Interviewer: The target is an LTD domain-containing protein from Actinoplanes, possibly just one domain of it: MKLRRILVTLAMTPAIVGLAAPAYAAAPAVTFTRIQYNSPGTDTRSNASLNAEWVRLTNNTTKAIQLKNWTVRDKSNHIFKFPAVTVPAKANLYLHTGKGTAYSGHIFWQSAAYIWNNTGDTATLKNTAGKTIDTCTWKSGSTPTNC

The starting minibinder is: QKEKELEKILKEFIEFLKSIEGLSEEEQDKAIKEYMKENLQEMPELFAYIDRQEMENPDDELLETIFQKYLPLFIDAKNEAAAQ

In silico complex, binder last:
């Protein structure tokens, strides 16, 4: 977790605690925060099972962020291009693998197949300029996983 | 106010879930989807409320279970209702 990196480097005198708080605000504006890469059960490719697979993005800022034409991709380069979707300040956005009509906080890849590999994968978020904004990597393990 | 209303809606949903615990998993899923179709307007706000509560209290296993297990069923219920 991003706070763990700061705590490891700043485990020092009490006077440093007050100075460290502003540095914690340096997180990217939008990050992956949690990923359910392994839909529960044995139901293969039902839409409910596909939609139980998701990535959660969080807007870490105090202002709404428009994600139109940003992309999310897996390690195998399956690419989702964001529609016109606005994430309110401090809000979550769920990108589900399967089919559905977008509604507040939820958008859909519209895939007929699972995207995220259970044995390991990397989710990559890129902005409109193609710059990598954040990644989240996992191997086999507990699900959902925090980023 | 709105947070109190959402808390009441959550309690009612949990009471409903308890009332059907004796049914098979297949029968439970059907009953849950029917409940959700009868409450289509409230369910998105309920899951958004659960999401916020999970962020504030990440150790709450009940809320996490409700979100993970039942949100996909709600998405199905919503899709089925739109196809009618």

Designer: None of these binders has been made or assayed, so every structure and binding effect here is a prediction.

Interviewer: The first step is Gln68Ile, in the binder's helix 4. The glutamine hydrogen-bonds to the target's Gln36 and rests against its Pro144. What happens?

Designer: The variant is a far poorer predicted binder, with no reliable pose. Isoleucine cannot make that hydrogen bond, but without a pose the cause is uncertain.

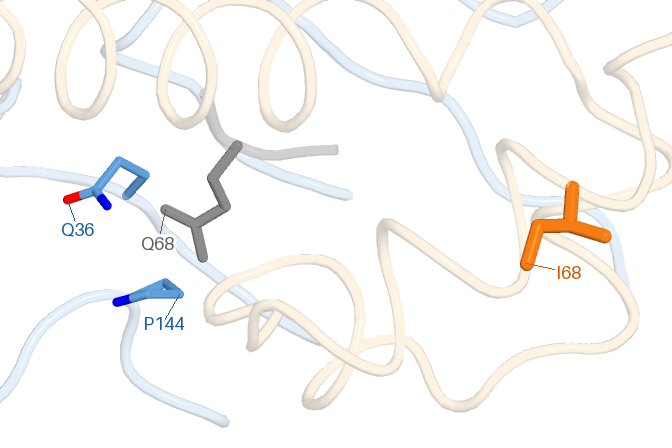
Gln68Ile near the target's Gln36 and Pro144, with the old side chain gray, the new one orange and target residues blue. Throughout, dashed lines are the polar contacts of just the one model drawn; only those that persist from model to model count as bonds in the text.

Interviewer: What about Met36Gln with Glu38Lys, in helix 2? Neither original residue keeps any contact with the target.

Designer: That is a much poorer predicted binder too, and cannot be placed with confidence. Contacts don't explain it, though an effect on the binder's own fold is possible.

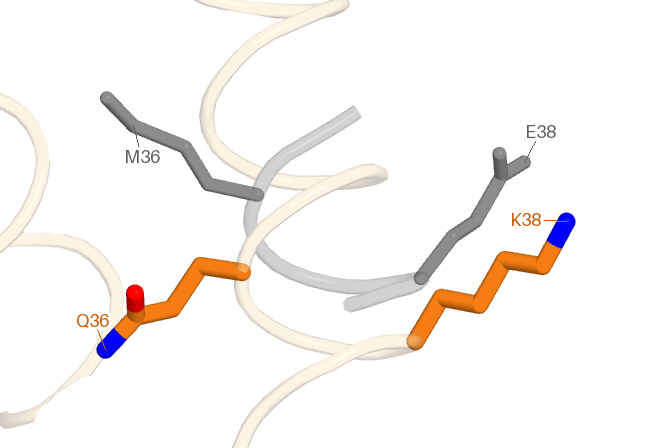
Met36Gln and Glu38Lys, with no target residue near enough to draw.

Interviewer: Leu71, in helix 4, lies against the target's His106. How does Leu71Arg do?

Designer: It gives a far poorer predicted binder. Arginine still touches His106, but the binder's Asp51 trades its hydrogen bonds with the target's Asn92 and Tyr94 for one with His106. The binder's Pro44 leaves Tyr103, while its Glu54 picks up Arg56 and Tyr94. A long, charged side chain probably fits badly against this aromatic patch.

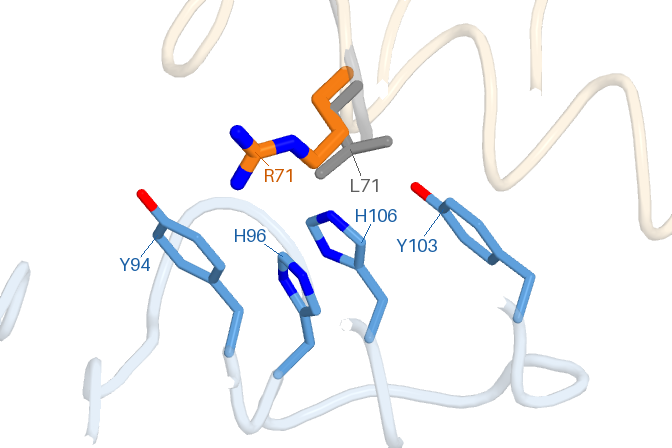
Leu71Arg with the target's Tyr94, His96, Tyr103 and His106.

Interviewer: Take Phe74Leu with Asp76Leu, both in helix 4. Phe74 sits against the target's Tyr103, and Asp76 against its Ala48.

Designer: The pair makes a much poorer predicted binder, without a dependable pose. An aromatic ring and a negative charge go together, so I can't single out either.

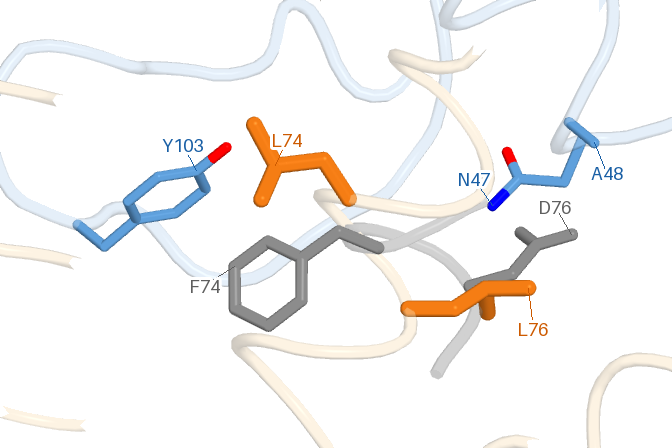
Phe74Leu and Asp76Leu with the target's Asn47, Ala48 and Tyr103.

Interviewer: The parent sequence is still the starting one, with Gln68 touching the target's Gln36 and Pro144. What does Gln68Asp do?

Designer: It is a poorer predicted binder. Aspartate forms a salt bridge with the target's Arg34, and the binder's Glu64 now also leans on that arginine. The bridge apparently fails to make up for the reach of the longer, neutral glutamine.

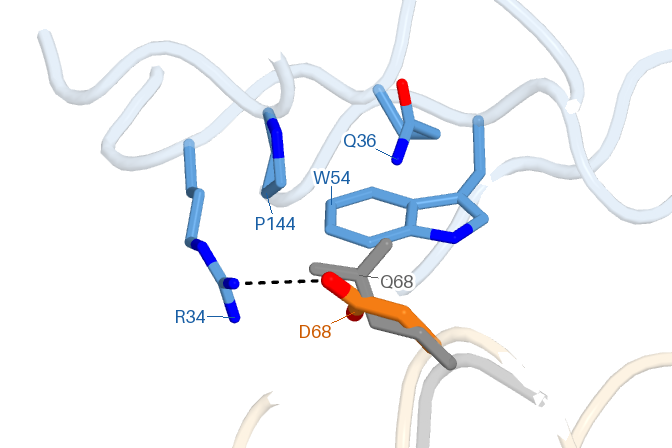
Gln68Asp with the target's Arg34, Gln36, Trp54 and Pro144.

Interviewer: Glu64, in helix 4, forms a salt bridge with the target's Arg34. What if Glu64Arg reverses the charge?

Designer: The result is a comparable predicted binder, so it isn't kept. Arg64 only grazes Arg34, and the binder's Gln68 loses its hydrogen bond to Gln36. However, the binder's Glu54 now pairs with the target's Arg34 and Arg56, which may compensate.

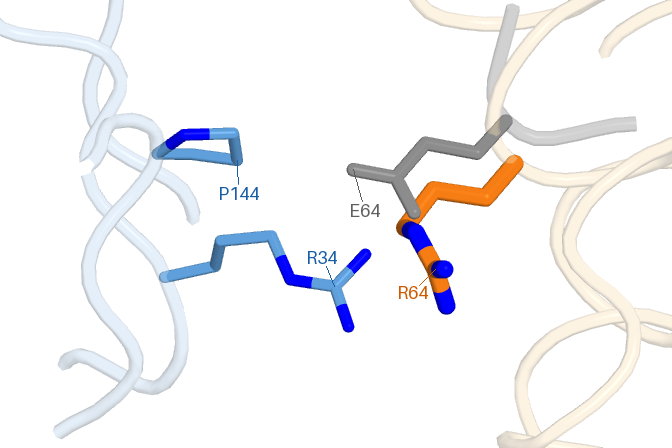
Glu64Arg with the target's Arg34 and Pro144.

Interviewer: And Leu40Ile with Glu64Asp? Leu40, in helix 3, has no lasting target contact, while Glu64 has that bridge to Arg34.

Designer: This is a better predicted binder and becomes the parent sequence. Ile40 stays off the target, and Asp64 keeps the bridge. The binder's Glu54 joins it at Arg34, its Met55 meets Asn92, and its Leu71 reaches His96. The shorter acid may let the helices settle more snugly, but neither substitution is tried alone.

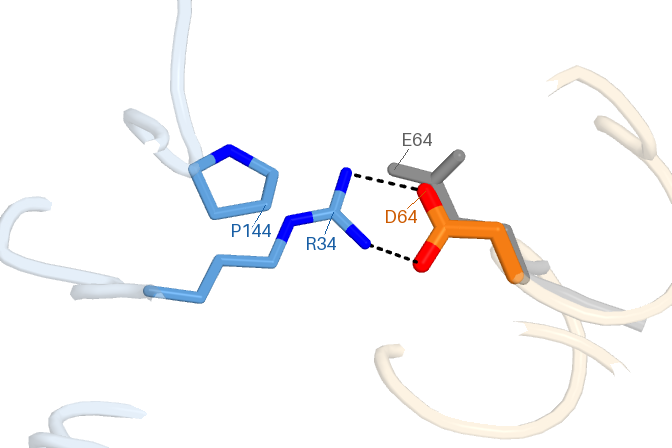
Glu64Asp with the target's Arg34 and Pro144.

Interviewer: Pro44, in helix 3, touches Tyr103 in a target loop. What comes of Pro44Phe?

Designer: A better predicted binder again, and it is carried forward. Phenylalanine keeps the Tyr103 contact, plausibly offering the ring a broader surface. The binder's Phe67 gains the target's Trp54, its Asp76 hydrogen-bonds to Asn47, and its Lys78 to the Thr101 backbone. In exchange, Leu71 leaves the target's His96 and His106, and Phe74 largely leaves Tyr103.

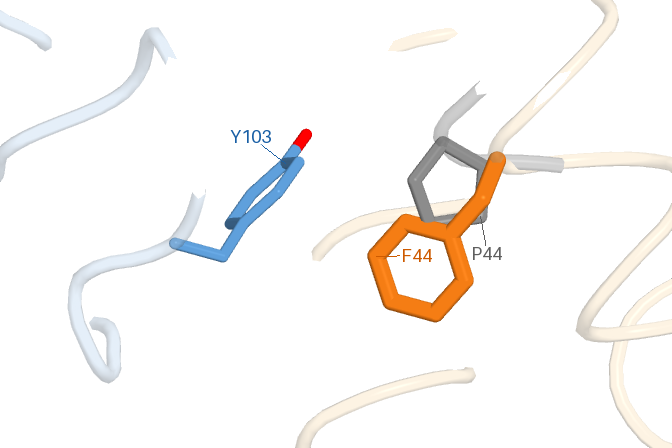
Pro44Phe with the target's Tyr103.

Interviewer: Nearby in helix 3, Gln41 makes no consistent target contact. Does Gln41Lys matter?

Designer: It is an equivalent predicted binder and isn't adopted. Lysine doesn't engage the target either, so its charge presumably has little to act on.

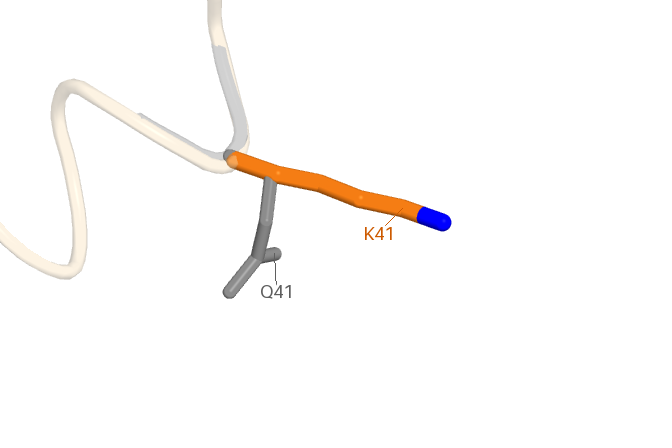
Gln41Lys, with no target residue within drawing distance.

Interviewer: Now Gln68Ile with Lys78Leu, in helix 4. Gln68 contacts the target's Gln36 and Pro144, while Lys78 bonds to its Thr101 backbone and lies along its Tyr103.

Designer: The variant is about as good a predicted binder as the parent sequence, which stays. Ile68 keeps Pro144 and Leu78 keeps Tyr103, without the hydrogen bonds. The binder's Asn79 gains a bond to the Lys99 backbone, and its Asp76 loses Asn47. Gln68Ile was very costly earlier, so its effect evidently depends on the surrounding sequence.

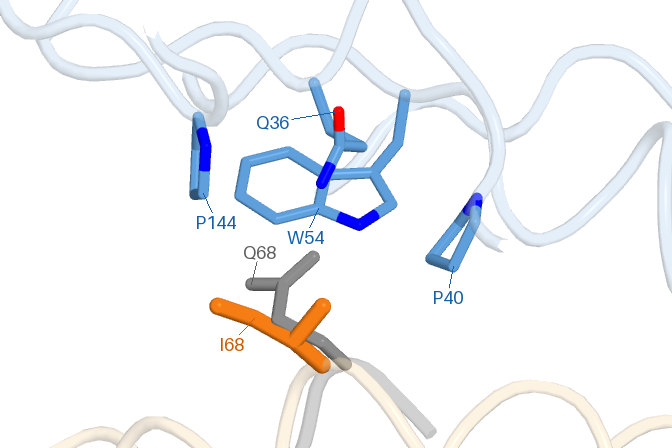
Gln68Ile with the target's Gln36, Pro40, Trp54 and Pro144.

Interviewer: Suppose Lys78Leu comes with Glu38Lys instead. Lys78 has those same contacts, and Glu38 has no stable ones.

Designer: That is also a similar predicted binder, and neither substitution is kept. Lys38 stays clear, Leu78 rests on the target's Tyr103, and Asn79 again bonds to its Lys99 backbone. Nonpolar contact seems sufficient at position 78. Tolerance of Glu38Lys here casts suspicion on Met36Gln in the earlier pair, though the parent sequence differs.

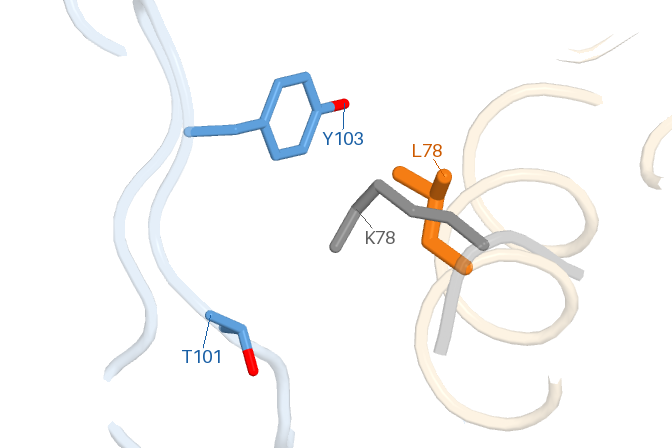
Lys78Leu with the target's Thr101 and Tyr103.

Interviewer: The binder's Asp76 hydrogen-bonds to Asn47, in a target helix. What about Asp76Glu?

Designer: As a predicted binder it is level with the parent sequence, so aspartate stays. Glutamate keeps the bond and lies against Asn47 and Ala48, while the binder's Pro72 loses Asn51. Either acid seems to serve.

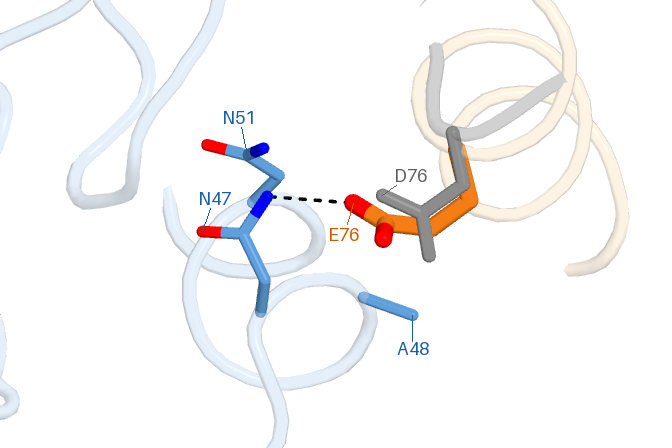
Asp76Glu with the target's Asn47, Ala48 and Asn51.

Interviewer: Phe74 now only brushes the target's Tyr103. How does Phe74Leu fare alone?

Designer: It is a better predicted binder and becomes the parent sequence. Leu74 has no persistent target contact, but the pose shifts. The binder's Phe44 spreads onto the target's Ser104 and His106, and its Asp51 forms a salt bridge with Arg56. Phe67 loses Trp54, Gln68 its bond to Gln36, and Pro72 its contact with Ala48. Removing the bulky ring may let Phe44 seat more fully.

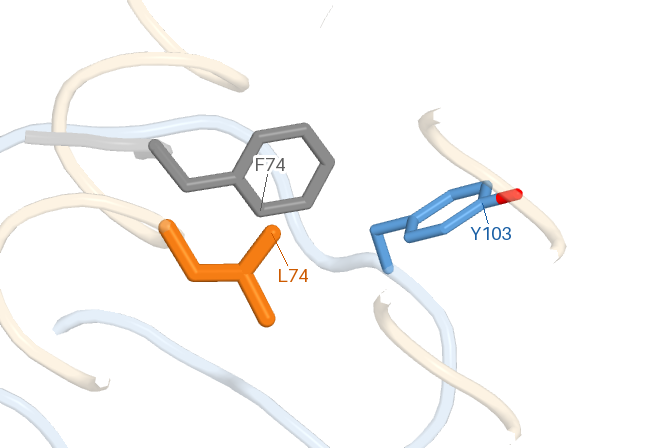
Phe74Leu with the target's Tyr103.

Interviewer: Next, Asp76Met with Asn79Arg, in helix 4. Asp76 now just skims the target's Ala48, and Asn79 hydrogen-bonds to its Lys99 backbone.

Designer: Together they make a far poorer predicted binder, with no trustworthy pose. Losing the acid, disturbing the backbone bond or adding bulk could each be responsible.

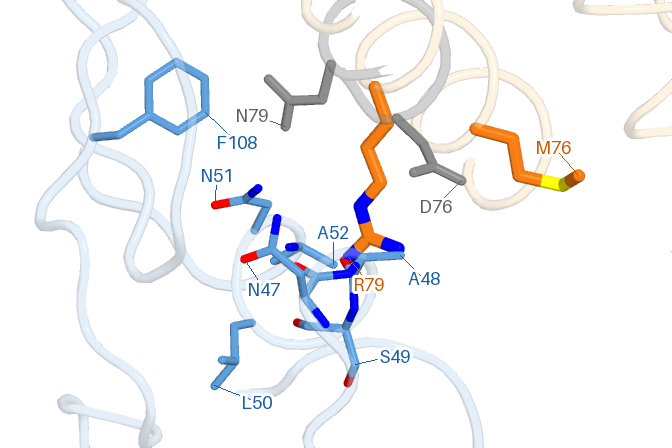
Asp76Met and Asn79Arg with target residues including Asn47, Ala48, Asn51 and Phe108.

Interviewer: And Glu54Ile with Asp76Arg? Glu54, in helix 3, bridges to the target's Arg34 and Arg56, and Asp76 lightly touches its Ala48.

Designer: This too is a much poorer predicted binder, and its placement is unresolved. Removing acids and adding a positive charge may be unfavorable against an arginine-bearing face, but the substitutions can't be separated.

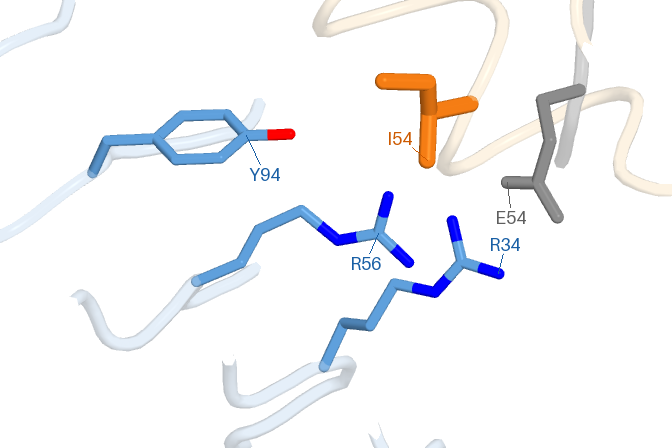
Glu54Ile with the target's Arg34, Arg56 and Tyr94.

Interviewer: The binder's Ile40 is now at the fringe of the target's Tyr103. What does Ile40Val change?

Designer: Little: it is a comparable predicted binder, and isoleucine stays. Valine does settle against Tyr103, but either branched, nonpolar side chain appears adequate at this edge.

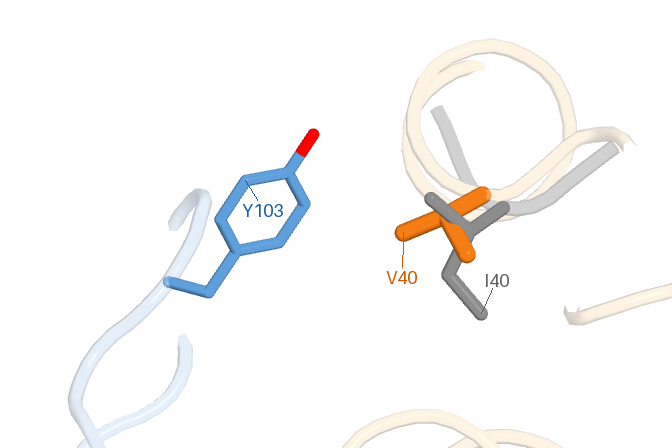
Ile40Val with the target's Tyr103.

Interviewer: Ile75, in helix 4, nestles among the target's Asn51, His96, His106 and Phe108. How about Ile75Tyr?

Designer: That is a far poorer predicted binder, for which no convincing pose emerges. The pocket likely suits a compact aliphatic side chain and lacks room for a ring with a hydroxyl.

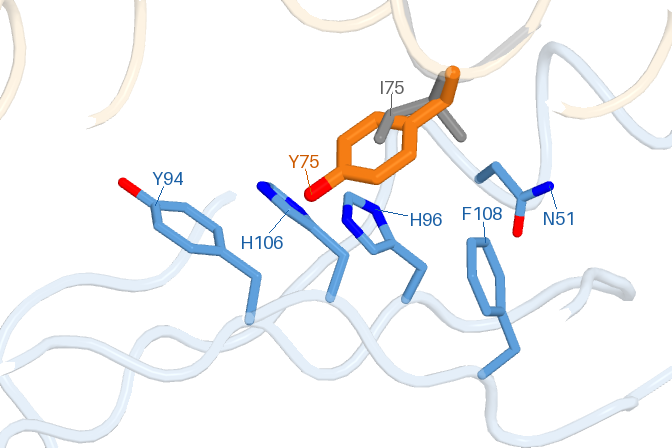
Ile75Tyr with the target's Asn51, Tyr94, His96, His106 and Phe108.

Interviewer: Consider Gln41Glu with Glu54Met. Gln41 scarcely reaches the target's Tyr103, while Glu54 pairs with its Arg34 and Arg56.

Designer: The outcome is a similar predicted binder, so the parent sequence stands. Glu41 remains marginal, and Met54 only grazes Arg34. The salt bridges from position 54 therefore look dispensable, unless Glu41 offsets their loss. That points toward Asp76Arg, or isoleucine in particular at 54, as the problem in the earlier pair.

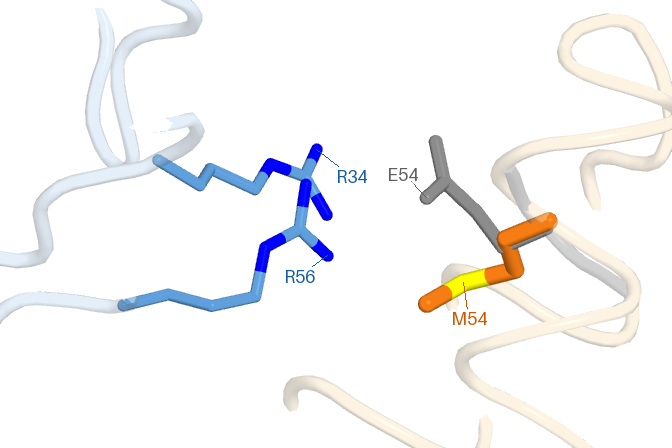
Glu54Met with the target's Arg34 and Arg56.

Interviewer: Which design comes out best overall?

Designer: The one carrying Leu40Ile, Pro44Phe, Glu64Asp and Phe74Leu. It is a far better predicted binder than the start, with a confidently modelled interface: QKEKELEKILKEFIEFLKSIEGLSEEEQDKAIKEYMKENIQEMFELFAYIDRQEMENPDDELLDTIFQKYLPLLIDAKNEAAAQ

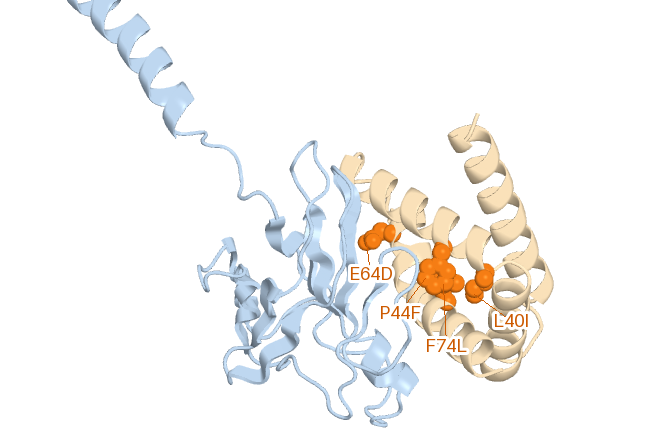
The whole final complex, with the target pale blue, the binder pale orange and side chains that differ from the start as orange spheres.

Interviewer: So what does this target want from a binder?

Designer: The predictions favor nonpolar side chains from helices 3 and 4 over the target's aromatic patch. The binder's Phe44 covers Tyr103, Ser104 and His106, its Phe67 and Leu71 meet Tyr94, and its Ile75 fills the pocket by His96 and Phe108. Beside these, Leu71 also touches the target's Trp54 and Pro72 its Ala52. With phenylalanine at 44, the smaller leucine is preferred at 74.

Around that core, they favor acids facing the target's arginines. The binder's Asp51 pairs with Arg56 and hydrogen-bonds to Asn92 and Tyr94, while its Asp64 and Glu54 engage Arg34, although the bridges from 54 and 64 each seem replaceable. Asn79 supplies a bond to the target's Lys99 backbone. Binder positions 40, 41 and 78 tolerate the alternatives tried.

The predictions argue against arginine at binder position 71, tyrosine at 75 and aspartate at 68, where glutamine is the safest choice. An acid is prudent at 76, since every variant without one is a far poorer predicted binder, though each also carries another substitution. The same caution applies to replacing the binder's Met36 or Asn79.